# Nanobody replacements against a bacterial hydrolase

The starting design is a 119-residue nanobody (VHH) that the model cannot place reliably on its target, a bacterial hydrolase. Nothing here comes from an assay: the structures and all effects on binding are computed.

Target: MRHPCPCCEFLTFDESPPGTFEICPVCGWEDDDAQFRDPTYDGGANSVSLEQARINFVTIGAVDKKFLNSVREPFVEEIPD

Starting design: QVQLQESGGGLVQAGGSLRLSCAASGFTVSTSPNGWYRQAPGKEREFVAWIGLRGITAYADSVKGRFTISRDNAKNTVYLQMNSLKPEDTAVYYCARLAVSSGRLYTYWGQGTQVTVSS

Residues are numbered sequentially along each chain, not by an antibody scheme. Each step is made on, and compared with, the baseline, meaning the best design so far.

## Step 1: V100M

V100M, in CDR3, gives a poorer predicted binder, so Val100 stays. Neither the branched valine nor the longer methionine yields a dependable pose, which leaves no contacts to explain the difference.

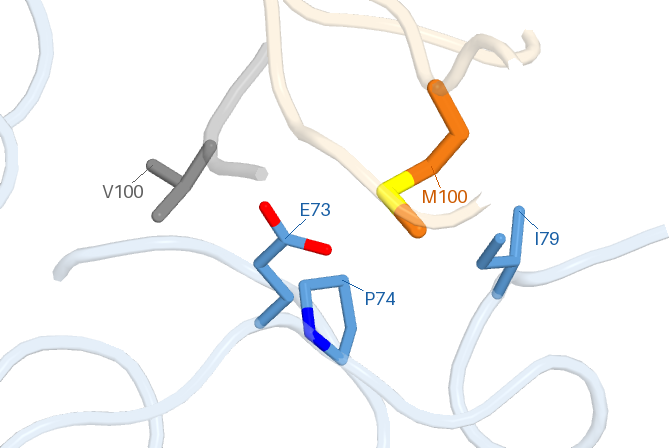
V100M near target Glu73, Pro74 and Ile79, with the old binder laid onto the new pose, the old side chain gray, the new one orange and target residues blue. Dashes in these pictures mark polar contacts in a single prediction; the description keeps to bonds found in a majority of the models.

## Step 2: G103R

The CDR3 replacement G103R is predicted to be helpful and enters the baseline. The nanobody now has a defined pose, with Arg103 just grazing target Glu73. Their opposite charges may attract, but so faint a contact explains little.

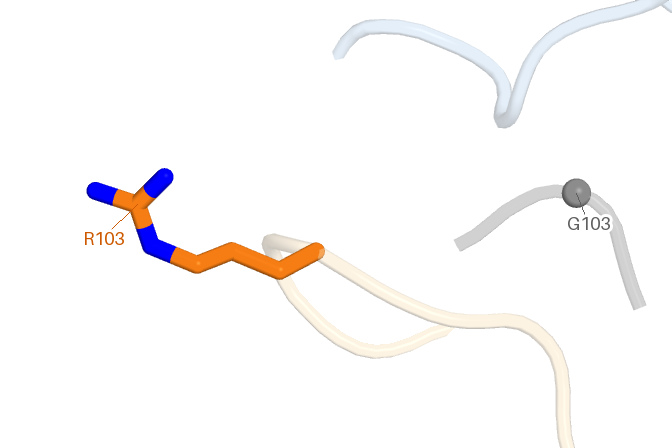
G103R, with the old binder laid onto the new pose and no target residue near enough to draw.

## Step 3: L53F

L53F, in CDR2, is predicted to stabilize the complex greatly and is kept. Leu53 makes a backbone hydrogen bond to target Glu9 and rests against Glu9 and Pro80. Phe53 retains all this and also reaches target Phe10 and Ile79, while binder Val100 loses Phe10. The broad ring probably fills this largely nonpolar patch more completely.

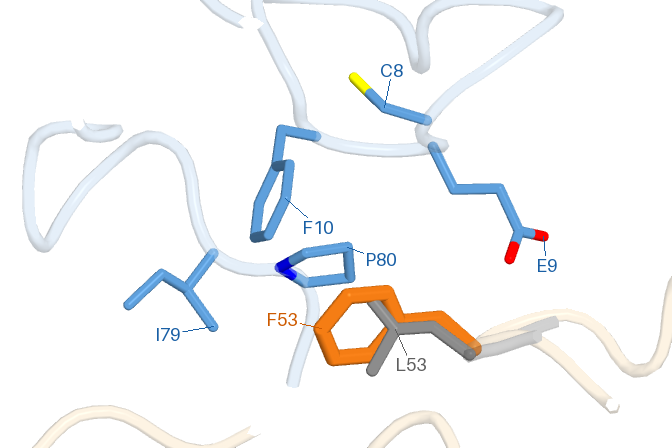
L53F among target Cys8, Glu9, Phe10, Ile79 and Pro80.

## Step 4: A58V

A58V, in CDR2, leaves predicted binding about the same and is not adopted. Ala58 only brushes target Ile55, whereas valine lies against both Arg54 and Ile55 on the target's helix. Binder Leu105 meanwhile gains target Ile79 but loses its backbone hydrogen bond to Glu73, so the changes may cancel.

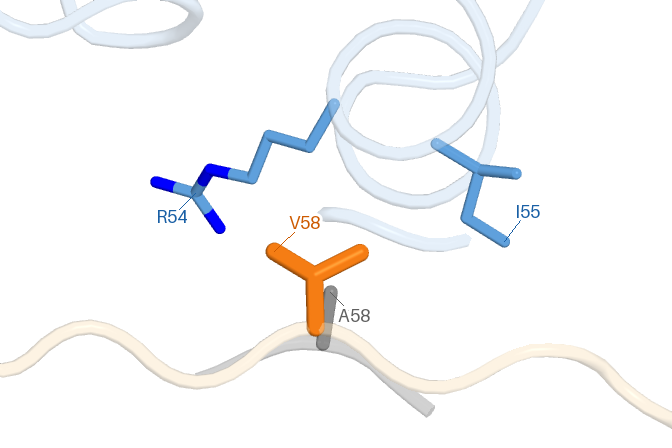
A58V beside target Arg54 and Ile55.

## Step 5: I56Q

With I56Q in CDR2, the design is far inferior by the score, and Ile56 stays. Isoleucine leans on target Arg54, while glutamine meets target Glu9 instead. A polar amide may be a poor substitute for a branched hydrocarbon beside the arginine's aliphatic stem.

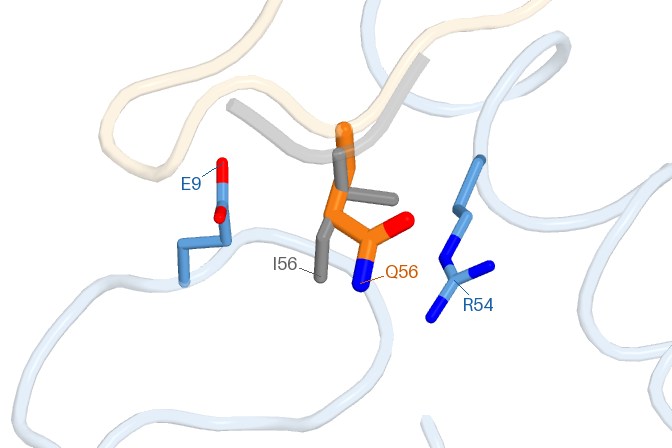
I56Q with target Glu9 and Arg54.

## Step 6: R103G

The reversion R103G is predicted to be harmless, but brings no gain, so Arg103 remains. Arginine has no lasting target contact in this baseline, and glycine only skims target Val76. With Phe53 present, the pose appears not to depend on the arginine.

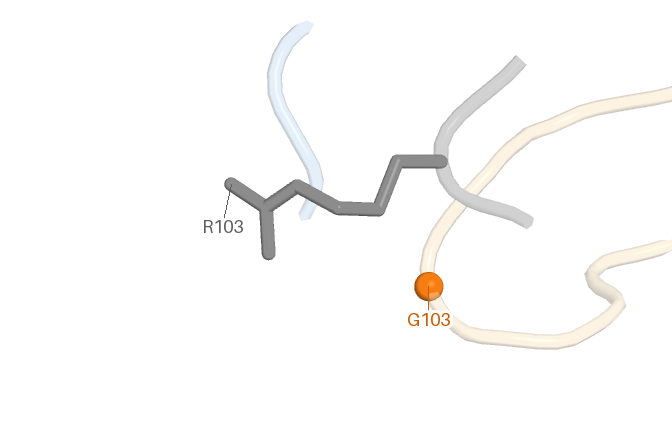
R103G, with no target residue close enough to show.

## Step 7: F53V

F53V is predicted to destabilize the complex severely and is dropped. Phe53 touches target Glu9, Phe10, Ile79 and Pro80, but with valine the nanobody has no reliable placement. The short side chain presumably cannot span this patch.

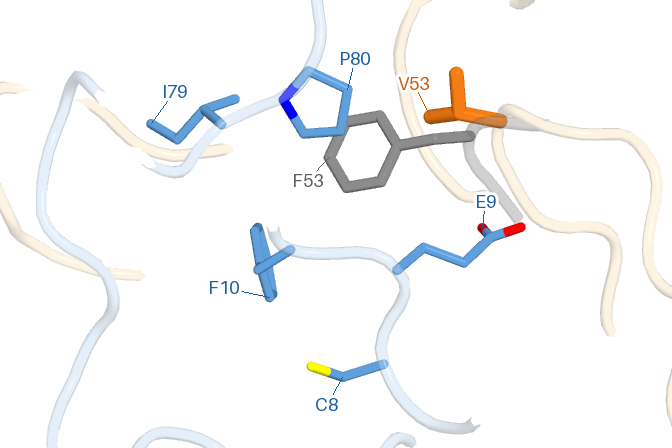
F53V with target Cys8, Glu9, Phe10, Ile79 and Pro80.

## Step 8: F53P

F53P makes a much poorer predicted binder, so Phe53 stays. The pose again becomes uncertain. Proline removes the aromatic ring and constrains the backbone, which may also disturb the hydrogen bond to target Glu9.

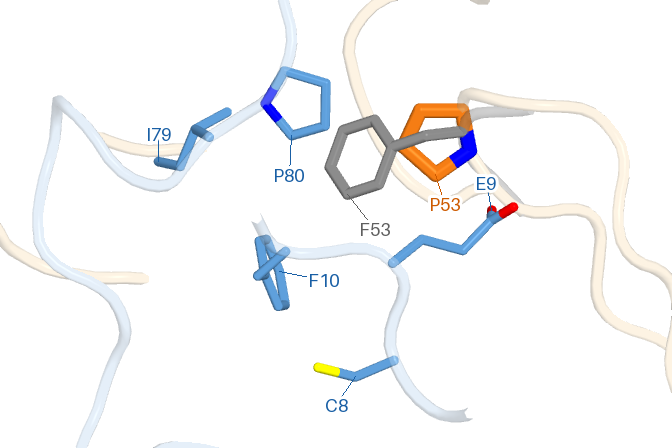
F53P with target Cys8, Glu9, Phe10, Ile79 and Pro80.

## Step 9: I56F/L98F

The pair I56F/L98F is predicted to be very harmful and is discarded. In CDR2, Phe56 keeps the contact with target Arg54 and adds Glu9. In CDR3, Leu98 lightly touches target Phe10 and Phe57, and Phe98 grazes only Phe57. These contacts do not account for so large a loss, and neither replacement can be blamed alone.

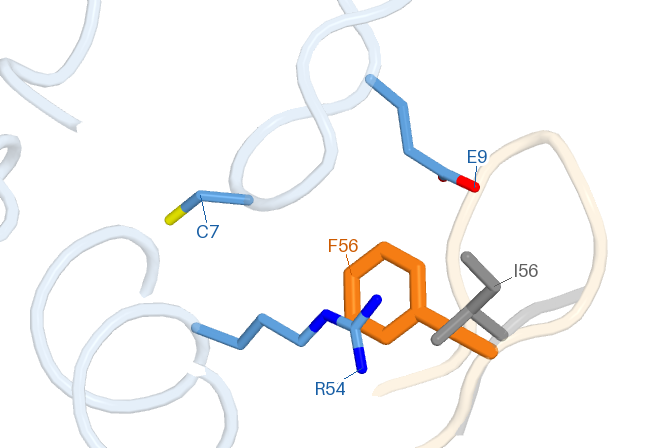
I56F near target Cys7, Glu9 and Arg54.

## Step 10: P33S

P33S, in CDR1, is superior by the score and joins the baseline. Neither residue holds a steady contact with the target. Elsewhere, binder Thr31, Leu98 and Val100 settle against target Asp81, Phe57 and Phe10 respectively, while binder Phe53 loses Ile79. The benefit seems indirect, perhaps because removing a rigid proline lets the loops adjust.

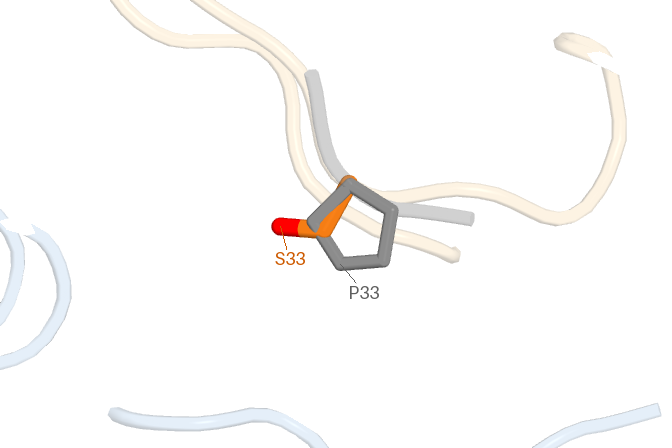
P33S, with no target residue within drawing range.

## Step 11: F53V

On the Ser33 baseline, F53V is predicted to destabilize the complex and is not kept. This time the pose and the backbone hydrogen bond to target Glu9 survive. Packing against target Glu9, Phe10 and Pro80 disappears, and binder Thr31 leaves Asp81, although binder Leu98 gains target Val58. This suggests that the ring matters beyond the hydrogen bond.

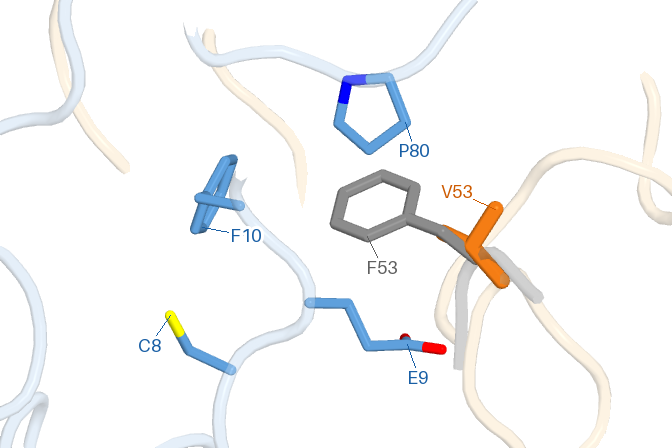
F53V beside target Cys8, Glu9, Phe10 and Pro80.

## Step 12: F53P

Repeated with Ser33 present, F53P is far inferior by the score, and the baseline holds. Phe53's contacts with target Glu9, Phe10 and Pro80 give way to an uncertain pose. Since valine keeps a pose on this baseline, proline's backbone constraint may carry an extra cost.

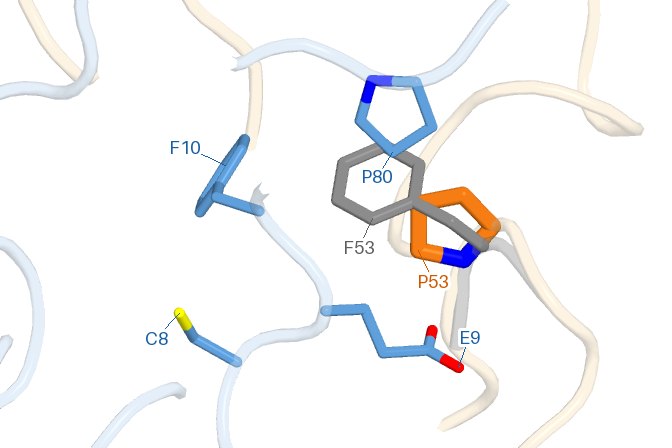
F53P beside target Cys8, Glu9, Phe10 and Pro80.

## Step 13: A58V/V100L

Together, A58V/V100L give a better predicted binder, and both are carried forward. Binder Val58 sits against target Glu51 and Ile55, where alanine hardly reaches Ile55. Val100 contacts target Phe10 and Ile79, whereas the longer Leu100 covers Pro74, Val76 and Ile79, a nonpolar group that should suit leucine. A58V alone makes little difference in step 4, but that baseline differs and V100L is never tried alone, so the gain belongs to the pair.

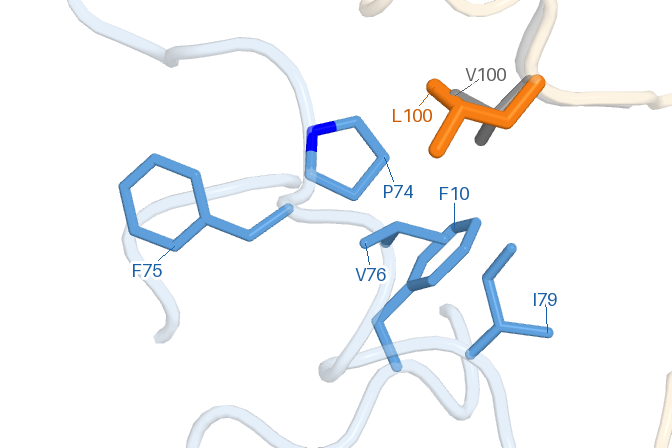
V100L among target Phe10, Pro74, Phe75, Val76 and Ile79.

## Step 14: L105I

L105I, in CDR3, is predicted to be harmful, so Leu105 stays. Both isomers contact target Phe10 and Pro74 and make a backbone hydrogen bond to Glu73. Isoleucine, however, loses target Phe57, and binder Leu100 loses Val76. Branching closer to the backbone probably fits this aromatic patch less well.

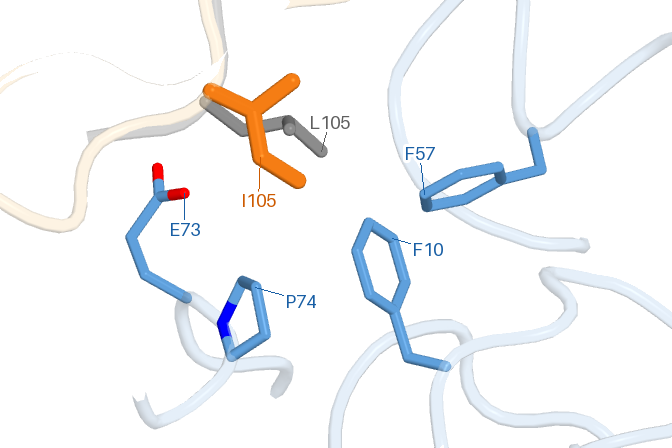
L105I with target Phe10, Phe57, Glu73 and Pro74.

## Step 15: F53P

With binder Val58 and Leu100 in place, F53P is again predicted to destabilize the complex greatly and is rejected. No dependable pose remains, so the newer contacts apparently cannot replace Phe53's hold on target Glu9, Phe10 and Pro80.

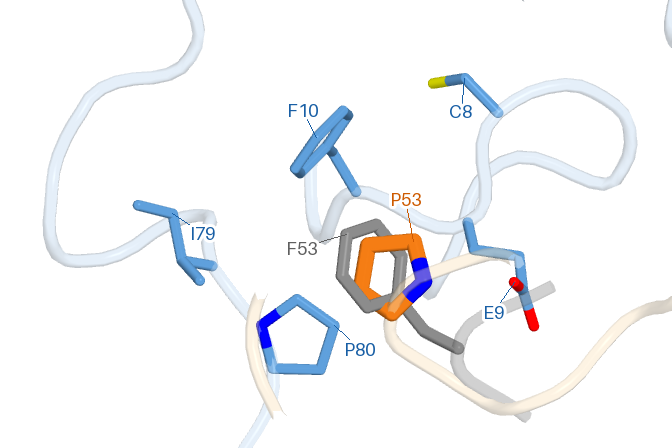
F53P near target Cys8, Glu9, Phe10, Ile79 and Pro80.

## Step 16: R103G

R103G comes out about level by the score, and the baseline keeps Arg103. Arginine and glycine both make only marginal contact with target Glu73, consistent with a side chain that now contributes little.

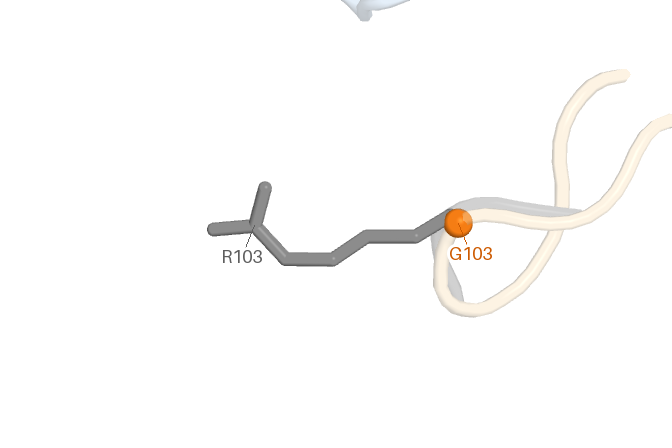
R103G, with no target residue near enough to appear.

## Step 17: V58T

V58T is predicted to be roughly neutral, so binder Val58 remains. Threonine retains the contact with target Ile55 and loses Glu51. Its similar size and branching may explain why it is tolerated.

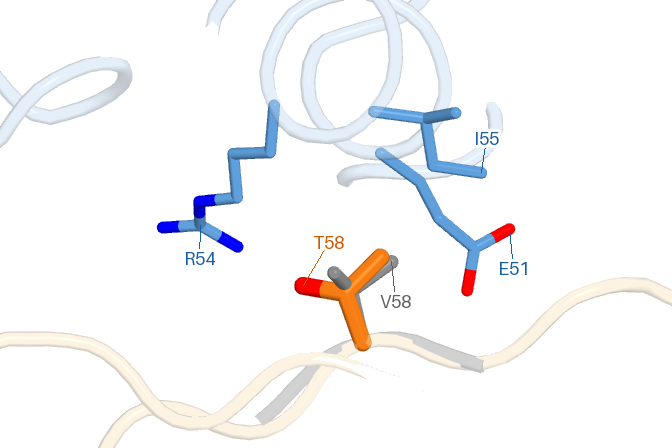
V58T beside target Glu51, Arg54 and Ile55.

## Final design: P33S/L53F/A58V/V100L/G103R

The best design is the baseline from step 13. It is a far better predicted binder than the start, and its interface is modelled with confidence.

Final design: QVQLQESGGGLVQAGGSLRLSCAASGFTVSTSSNGWYRQAPGKEREFVAWIGFRGITVYADSVKGRFTISRDNAKNTVYLQMNSLKPEDTAVYYCARLALSSRRLYTYWGQGTQVTVSS

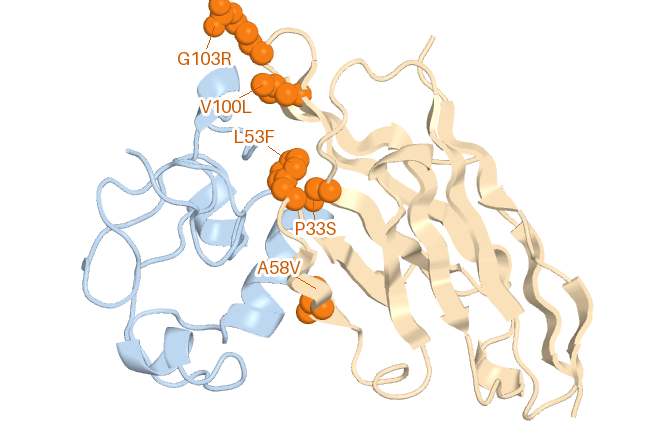
The whole final complex, with the target pale blue, the binder pale orange and side chains that differ from the start as orange spheres.

## What this target wants from a binder

The predictions favor an aromatic ring at binder position 53, lying against target Glu9, Phe10 and Pro80. Binder Phe53 and Arg54 both make backbone hydrogen bonds to that glutamate. In CDR3, leucines suit the target's nonpolar surface: Leu98 meets Phe57, Leu100 covers Pro74, Val76 and Ile79, and Leu105 spans Phe10, Phe57 and Pro74.

Along the target's helix, the predictions favor binder Ile56 against target Arg54 and accept valine or threonine at binder position 58, beside target Ile55. Binder Phe47 and Trp50 rest on target Val58, binder Tyr37 hydrogen-bonds to target Thr59 and the Val58 backbone, and binder Lys64 forms a salt bridge with target Glu51. Binder Asp61 puts a like charge near that same glutamate. No step tests these framework residues or Trp50.

Serine is preferred to proline at binder position 33, and position 103 accepts arginine or glycine once Phe53 is present. In the binder, the predictions argue against valine and especially proline at 53, glutamine at 56, isoleucine at 105, and phenylalanines at 56 and 98 together. Methionine at 100 is also disfavored, though it is tried only on the starting design.